A phenylalanine sits on one strand of the target, where side chains from both helices of the starting binder gather around it. The target is an outer membrane protease, receptor for phage OX2, from Candidatus Hamiltonella defensa, possibly just one domain of it. The binder is a 63-residue miniprotein.

Target sequence: MKKTLIYSVLAMGSMVGISSANAELENSLSVGYAWSSLGVIDEKNKLKTNKDAGPKGINLKYRYEIDNQLGIITSFTYLRKKDDLLVKIGSTDINYSLNFNYYSLLIGPTYRFNEWVSGYAALGFVHSKVKEAAKFINIDEKADNKKNGFAGMIGFQVNPMTNIVIDGSFEYAKSVYGKKAKVWSIGLGYRF

Starting binder: DLYARRLDQNKKDTAILFDQPDSIIAENPELSDDEIKALYKQVLAFFIDNMTVIMMDKYEPDN

Structure prediction before any mutation:
């Protein structure tokens, strides 16, 4: 309760002052790059093909360390993919667009193995949106589909210095539009 | 490869459906602009429905 109030009252600007005066290094905030290998995987050029083929975006994580071993982590992931196609059908052109958005929010326990390495697992849910449009001359048609689902995550954090966080995670979401979402992230953060 | 074949099939199926509005318009010259627009919107809705599955296969192929 006190720790929640401290976080709420002393948001962004005030947290620097508390960290400077009386910090116990219980909080970590990280931002990362997230990508999904939902597309075609080319074994010879795996890294490039995976990043270009699927949805990608950001991951935000907040960790609170309760004691020297246990903590709680919350993870938010946002992925987006937009595709535009000009589809030629005989003498006719259709302008097709698709906008895919993926949002996840997970929470779970963390465990600190030593001063450098921690691991975690989390569970939560996903909200996915697909917006589509097709246009022919000045006639258009649209579709909007939304799905909810569940996700799980495993990950690790490394502290190469006491205030620096390197975060890595793998998130798996069940049945996103009849498909499985596999999301990797890597991020950097600050422990205060 | 499966993505490309499905896309090509959707192009062929959609091309066939575009002929339906043209035939209806020719047989019913009294149709309003709004009614003609609705015929083509149905073809576009069909195209979108098929494209949803095709694009999800591109992003997350079935194994």
């Amino acid at each position: 309760m006190k720790k929640t109030l401290i976080y709420s009252v002393l948001a962004m600007g005030s947290m620097v002052g508390i960290s400077s005066a009386n910090a116990e290094l219980e909080n970590s905030l990280s931002v990362g790059y997230a990508w999904s290998s939902l597309g075609v995987i080319d074994e010879k050029n795996k890294l490039k093909t995976n990043k270009d083929a699927g949805p990608k975006g950001i991951n935000l994580k907040y960790r609170y360390e309760i004691d020297n071993q246990l903590g709680i982590i919350t993870s938010f992931t946002y992925l987006r993919k937009k595709d535009d196609l000009l589809v030629k059908i005989g003498s006719t052109d259709i302008n097709y667009s698709l906008n895919f958005n993926y949002y996840s929010l997970l929470i779970g326990p963390t465990y600190r193995f030593n001063e450098w390495v921690s691991g975690y697992a989390a569970l939560g849910f996903v909200h996915s949106k697909v917006k589509e449009a097709a246009k022919f001359i000045n006639i258009d048609e649209k579709a909007d589909n939304k799905k909810n689902g569940f996700a799980g995550m495993i990950g690790f954090q490394v502290n190469p210095m006491t205030n620096i966080v390197i975060d890595g995670s793998f998130e798996y979401a069940k049945s996103v539009y009849g498909k499985k979402a596999k999301v990797w992230s890597i991020g950097l953060g600050y422990r205060f | 490869d499966l993505y490309a074949r499905r896309l090509d099939q959707n192009k062929k199926d959609t091309a066939i459906l575009f002929d339906q509005p043209d035939s209806i318009i020719a047989e019913n010259p009294e149709l309003s602009d709004d009614e003609i627009k609705a015929l083509y919107k149905q073809v576009l809705a069909f195209f979108i429905d098929n494209m949803t599955v095709i694009m999800m296969d591109k992003y997350e192929p079935d194994n």

That phenylalanine is target F136, and the binder residues around it are F18, Y40 and L44. Binder helix 2 continues across the target's strands and ends in a loop near target K179. Every structure and outcome here is a computed prediction, with no assay behind it. Each design changes the binder and is compared with the working design, the best so far.

## Design 1

Q: What happens with P21V in helix 1 and K58R in helix 2?

A: Computed binding goes up, and this becomes the working design. Binder position 21 has no steady contact before or after. K58 only grazes target L38 and D83, whereas R58 forms a salt bridge with target D52. Binder K11 also gains a hydrogen bond to the backbone of target K88. The new polar contacts may help, but neither change is tested alone.

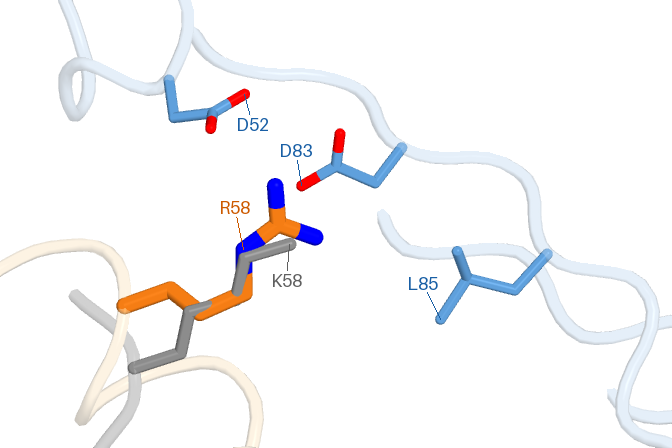
K58R near target D52, D83 and L85, with the old side chain gray, the new one orange and target residues blue. These views use one predicted model apiece and draw its polar contacts as dashes; the discussion ignores those that don't recur across predictions.

## Design 2

Q: How does L44R, in helix 2, fare?

A: Computed binding goes down sharply, so L44 stays. The leucine nestles among target I94, A134, F136 and I139, beside D140 and E141. With arginine, no reliable placement of the binder emerges. A long, charged side chain probably cannot settle into this largely nonpolar patch.

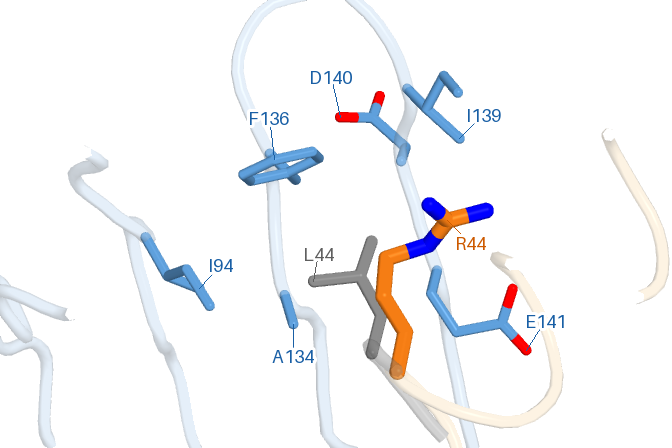
L44R with target I94, A134, F136 and I139.

## Design 3

Q: What about R6Q in helix 1?

A: This change is kept, as computed binding goes up. Binder R6 lies close to target K179, positive charge beside positive charge, while the neutral Q6 makes no lasting contact. The likely benefit is relief from repulsion.

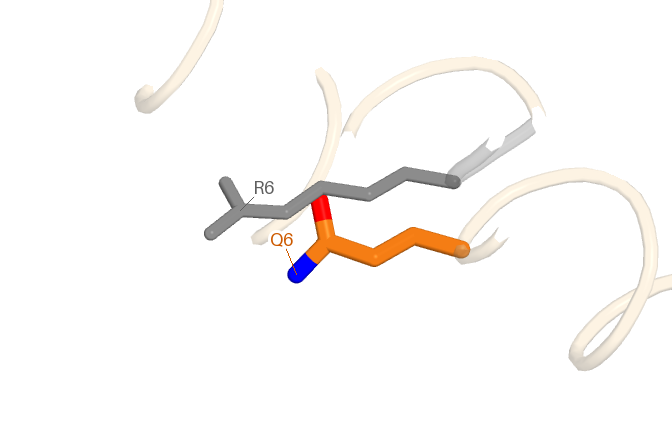
R6Q, with no target residue close enough to draw.

## Design 4

Q: What does Q20E do in helix 1?

A: Computed binding holds level, and Q20 stays. Neither side chain touches the target consistently, so the added charge seems to have no partner. Binder Y59 loses its packing against target L98 at no evident cost.

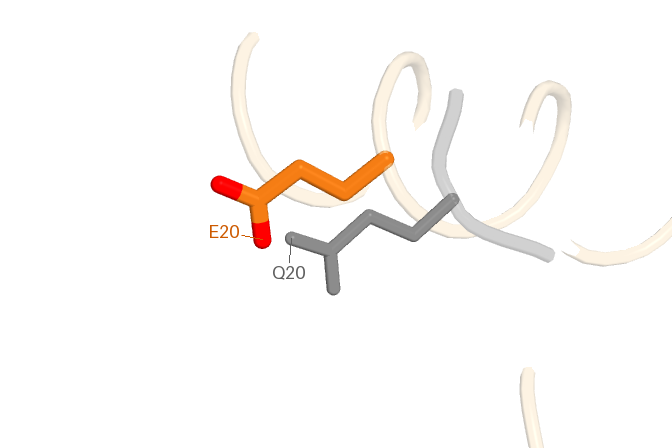
Q20E, with no target residue near enough to show.

## Design 5

Q: Suppose T14L in helix 1 is paired with L44V?

A: The pair sends computed binding far down and is discarded. Binder T14 normally rests on target I89 and L44 on the patch around target F136, but now the complex cannot be modelled with confidence. Valine may be too short to fill leucine's place, and it favors helices less. T14L could share the blame.

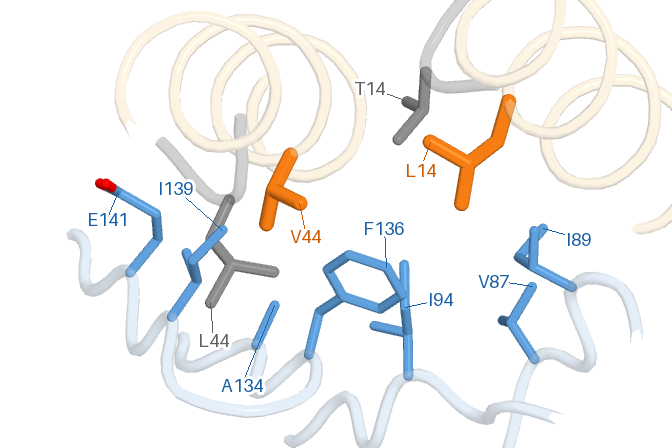
L44V and T14L with target I89, I94, A134 and F136.

## Design 6

Q: What follows from D1E at the binder's start, M56I in helix 2 and D62E in the end loop?

A: Computed binding goes down, and none is kept. Binder position 1 trades packing on target K44 for a backbone hydrogen bond to target D42. I56 keeps methionine's contacts with target V130 and Y177 but touches L98 in place of F100. E62 loses a faint contact with target K180. The binder's R58 salt bridge and Y59's packing on target L98 also disappear. Branched isoleucine may fit less well than flexible methionine, though its effect is not isolated.

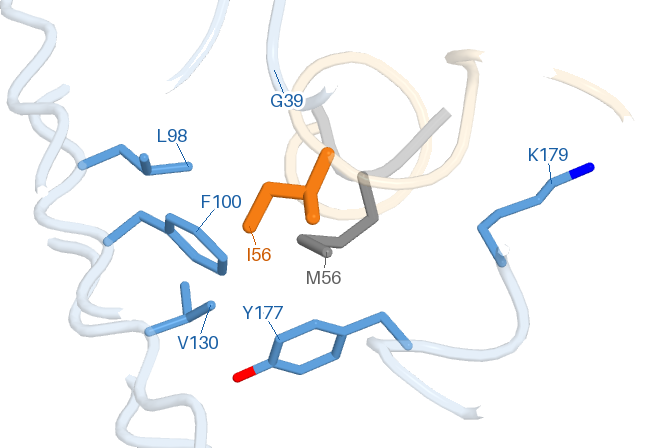
M56I with target L98, F100, V130 and Y177.

## Design 7

Q: Where does L2K, in helix 1, lead?

A: It leaves computed binding about where it was, so L2 remains. The leucine has no steady contact, and the lysine brings a like charge near target K179. Meanwhile binder D62 gains a salt bridge to K179, and R58 loses its bridge to target D52. These effects may offset one another, and a nearby like charge is evidently not always costly.

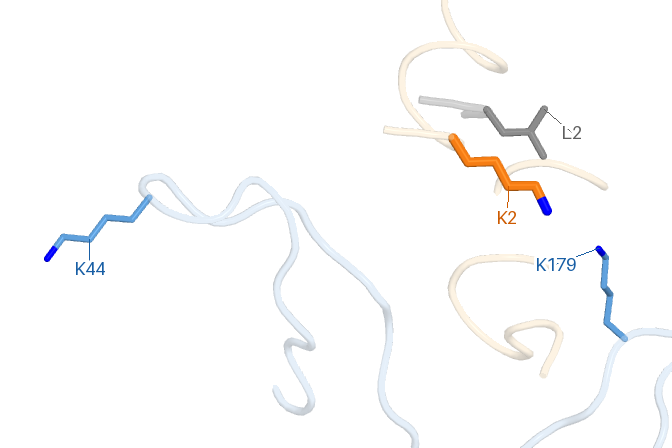
L2K with target K44 and K179.

## Design 8

Q: And L7Y, also in helix 1?

A: Computed binding is essentially unchanged, and the tyrosine is not adopted. L7 merely brushes target V87, whereas Y7 packs against target I41 and N45 and hydrogen-bonds to N45. However, the binder shifts: its T52 loses packing on target E132, and its M55 leaves target D83 and L85. New contacts seem to come at the price of old ones.

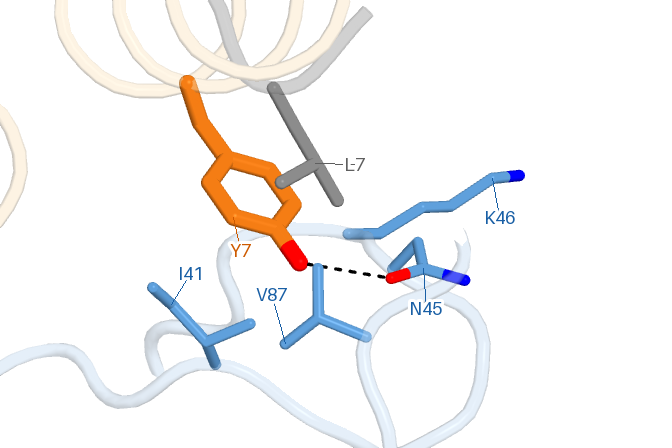
L7Y with target I41, N45 and V87.

## Design 9

Q: How do L7T, T14S and R58F behave together?

A: Down goes computed binding, and the working design stands. T7 only skims target L47, and S14 still touches target I89. F58 gives up the salt bridge to target D52 for a glancing contact with G39. The binder also shifts, separating M55 from target L85 and Y59 from target L38, and breaking the bridge from D57 to target K179. These losses along helix 2 may explain the decline.

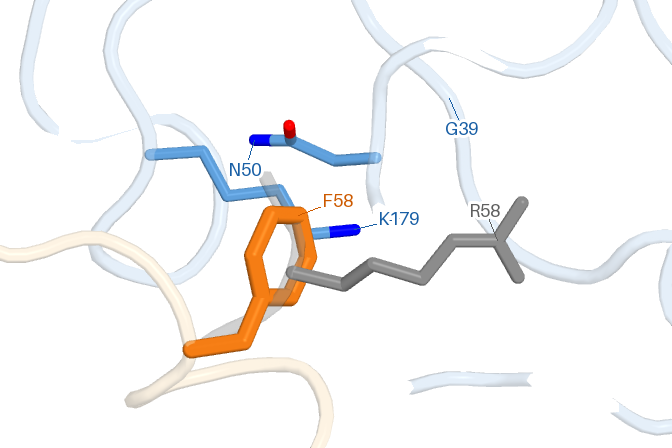
R58F with target G39, N50 and K179, the old binder laid onto the new pose.

## Design 10

Q: What comes of K41Y and I48R in helix 2, with E60L in the end loop?

A: Computed binding goes up, and all three enter the working design. Y41 packs on target I139 and E141, giving up lysine's salt bridge to E141 and hydrogen bond to the D140 backbone. Where I48 only packed, R48 forms salt bridges with target E132 and E141, a natural match for this acidic spot. E60 touched target K179, while L60 also reaches the nonpolar V176 and A181. Binder D62 gains a bridge to target K179, and R58 loses its own to target D52, which therefore seems dispensable. This design alone cannot divide the credit.

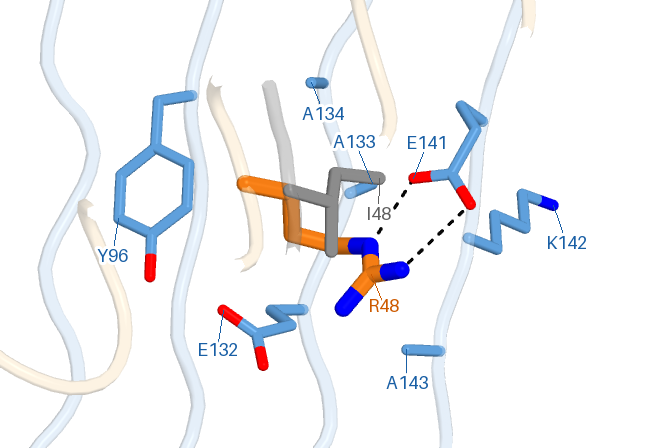
I48R with target E132, E141 and A143.

## Design 11

Q: What if K11S in helix 1 accompanies R58Y and Y59V?

A: Computed binding goes down steeply, and the set is dropped. K11 lies across target V87 and I89 and hydrogen-bonds to the K88 backbone, but serine scarcely reaches them. Y58 adds packing on target G39, V40 and I41. V59 retains target P55 and F100 but loses K81, L98 and tyrosine's hydrogen bond to D83. Shortening two well-engaged side chains plausibly outweighs the added packing.

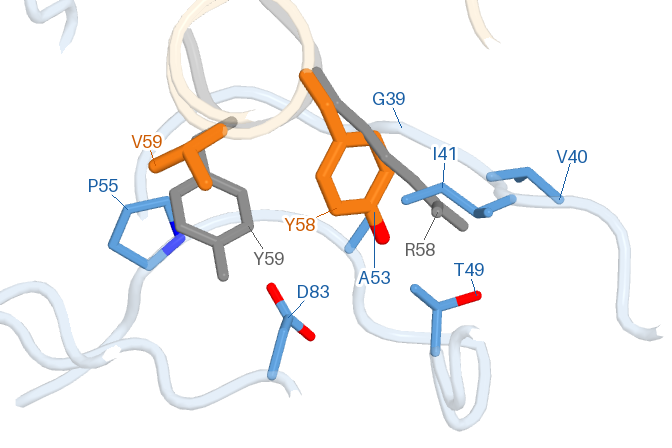
Y59V and R58Y with target G39, V40, I41, P55 and D83.

## Design 12

Q: What does Y41K, a return to the starting residue, do?

A: Computed binding barely moves, so Y41 is retained. Both side chains pack on target I139 and E141, and lysine restores the salt bridge to E141 and the hydrogen bond to the D140 backbone. Since either serves, the gain in design 10 probably comes from I48R, E60L or both.

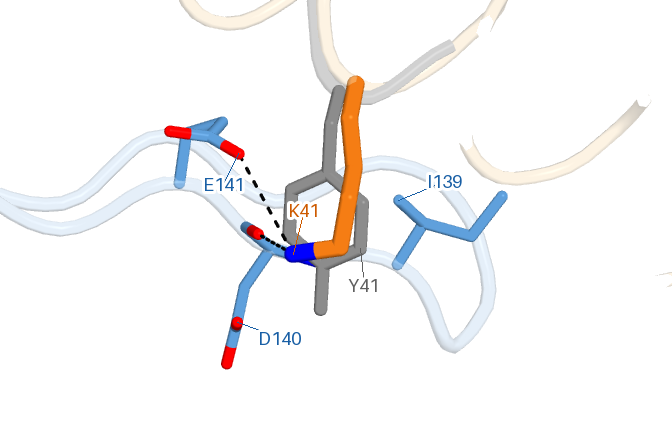
Y41K with target I139, D140 and E141.

## Design 13

Q: How does helix 2 respond to F47Q, M51K and M55R?

A: These changes take computed binding a long way down and are rejected. Binder F47 covers target V87, I89, I94 and Y96, M51 rests on Y96, and M55 spans target D83, L85, Y96 and L98. With the replacements, no dependable binding arrangement is found. The likely cause is putting polar and charged groups against a mostly hydrophobic surface, though the individual effects are unknown.

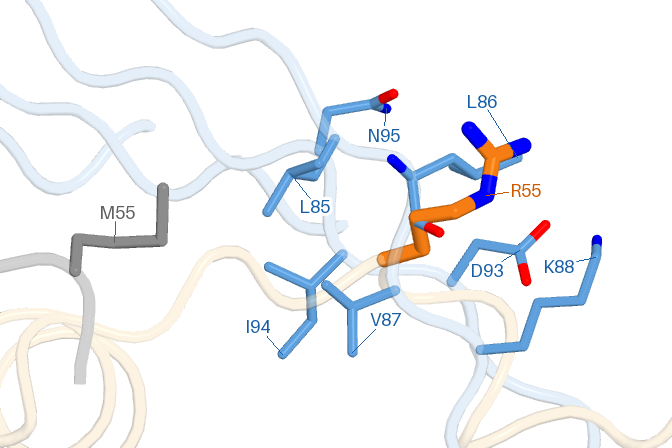
M55R with target L85, V87 and I94, the variant laid onto the earlier design's pose.

## Design 14

Q: What results from L44T, R48K and L60Q?

A: Computed binding goes down heavily, leaving the working design as it is. T44 keeps target A134 and E141 but no longer reaches I94, F136 or I139. K48 bridges to target E132 but not E141. Q60 loses target V176, although it hydrogen-bonds to the A181 backbone. Any of these could contribute, but every design replacing L44 suffers a large predicted drop, which points to that leucine.

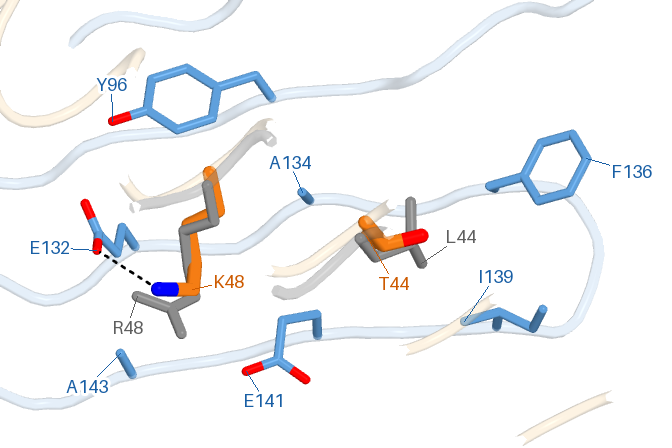
R48K and L44T with target E132, A134, F136, I139 and E141.

## Design 15

Q: How about Y40F with R58F, both in helix 2?

A: With this pair computed binding goes down, so neither is carried forward. F40 packs on target F136 and I139 as tyrosine does. R58 hardly touches target A53, while F58 packs on target L38, G39 and I41 and makes a backbone hydrogen bond with G39. The end loop gains contacts too, although binder K11 loses its hydrogen bond to target K88. The contacts do not readily explain the decline.

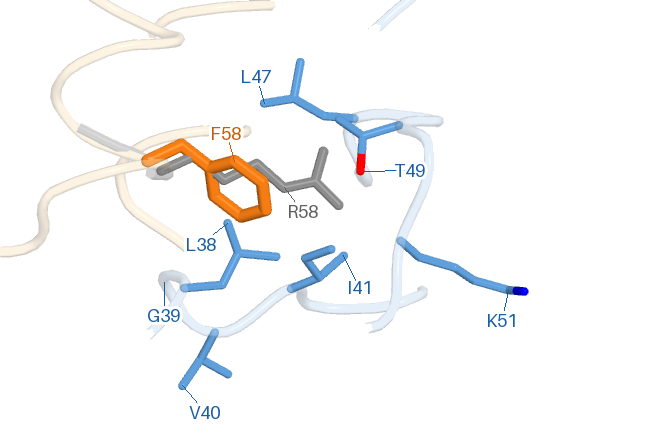
R58F with target L38, G39 and I41.

## Design 16

Q: What is the effect of F18H in helix 1, together with Y41F and R58K?

A: The combination brings computed binding down and is set aside. F18 packs on target T92, I94 and F136, but the smaller, more polar histidine keeps only F136. F41 preserves tyrosine's contacts, and K58, like R58, is barely engaged. Binder K11 again loses its hydrogen bond. Thinner packing at position 18 is a reasonable suspect, though untested alone.

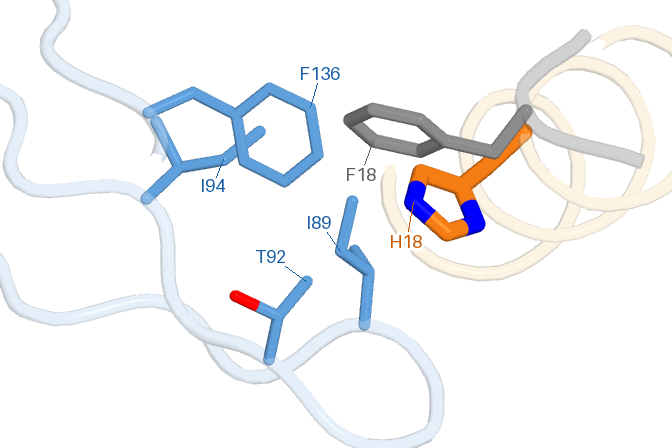
F18H with target I89, T92, I94 and F136.

## Design 17

Q: What does L60F do in the end loop?

A: Computed binding goes up, and this becomes the working design. F60 keeps leucine's contacts with target V176, K179 and A181 and extends to S36, P55 and F100. Binder R58 also settles against target A53. The broad ring appears to fill a mostly nonpolar space that leucine only partly occupies.

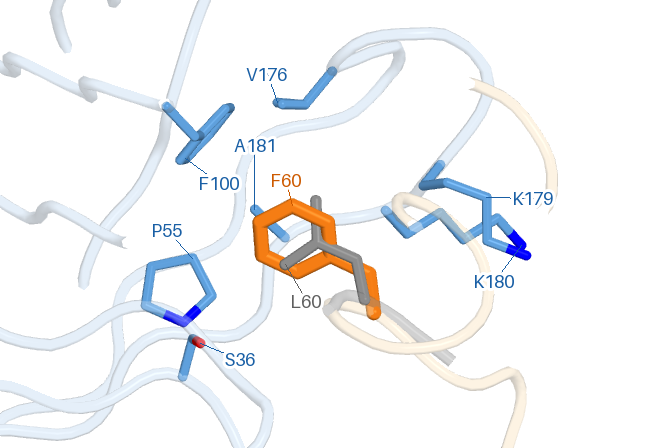
L60F with target S36, P55, F100, V176, K179 and A181.

## What the predictions favor

Design 17 is the best overall, with a confidently modelled interface and computed binding far above the start. It carries R6Q, P21V, K41Y, I48R, K58R and E60F.

Final binder: DLYARQLDQNKKDTAILFDQVDSIIAENPELSDDEIKALYYQVLAFFRDNMTVIMMDRYFPDN

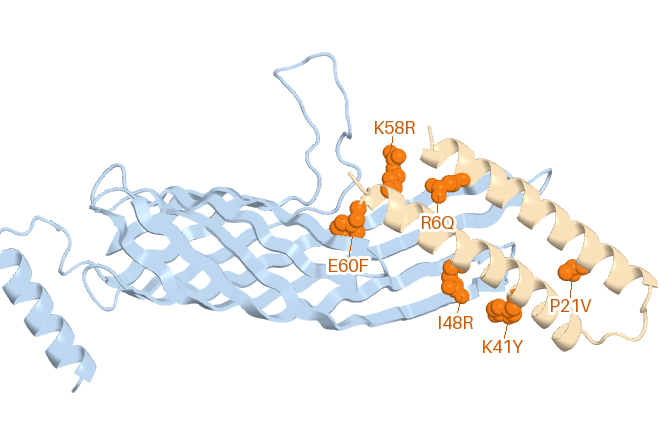
The final complex, with the target pale blue, the binder pale orange and side chains that differ from the start as orange spheres.

The predictions favor a nonpolar binder face across the target's strands. At one end, binder L44 sits among target I94, A134, F136 and I139, flanked by the rings of F18 and Y40. In the middle, binder F47, M51 and M55 cover the surface around target Y96. At the other end, binder M56, Y59 and F60 gather around target F100, with Y59 hydrogen-bonding to target D83. Phenylalanine's advantage over leucine at position 60 is shown by a single change, while most of the other preferences rest on combined changes.

Around this face, the favored design places arginine at binder position 48 beside target E132 and E141, acidic D57 and D62 beside target K179, and neutral glutamine at position 6. It keeps the long K11 against target V87 and I89, and position 41 accepts tyrosine or lysine. The predictions argue against charged or smaller residues at position 44, a polar middle in helix 2, and shortening K11 and Y59 together. Extra contacts at the margins, such as those from aromatic rings at position 7 or 58, bring no predicted gain in the designs that carry them.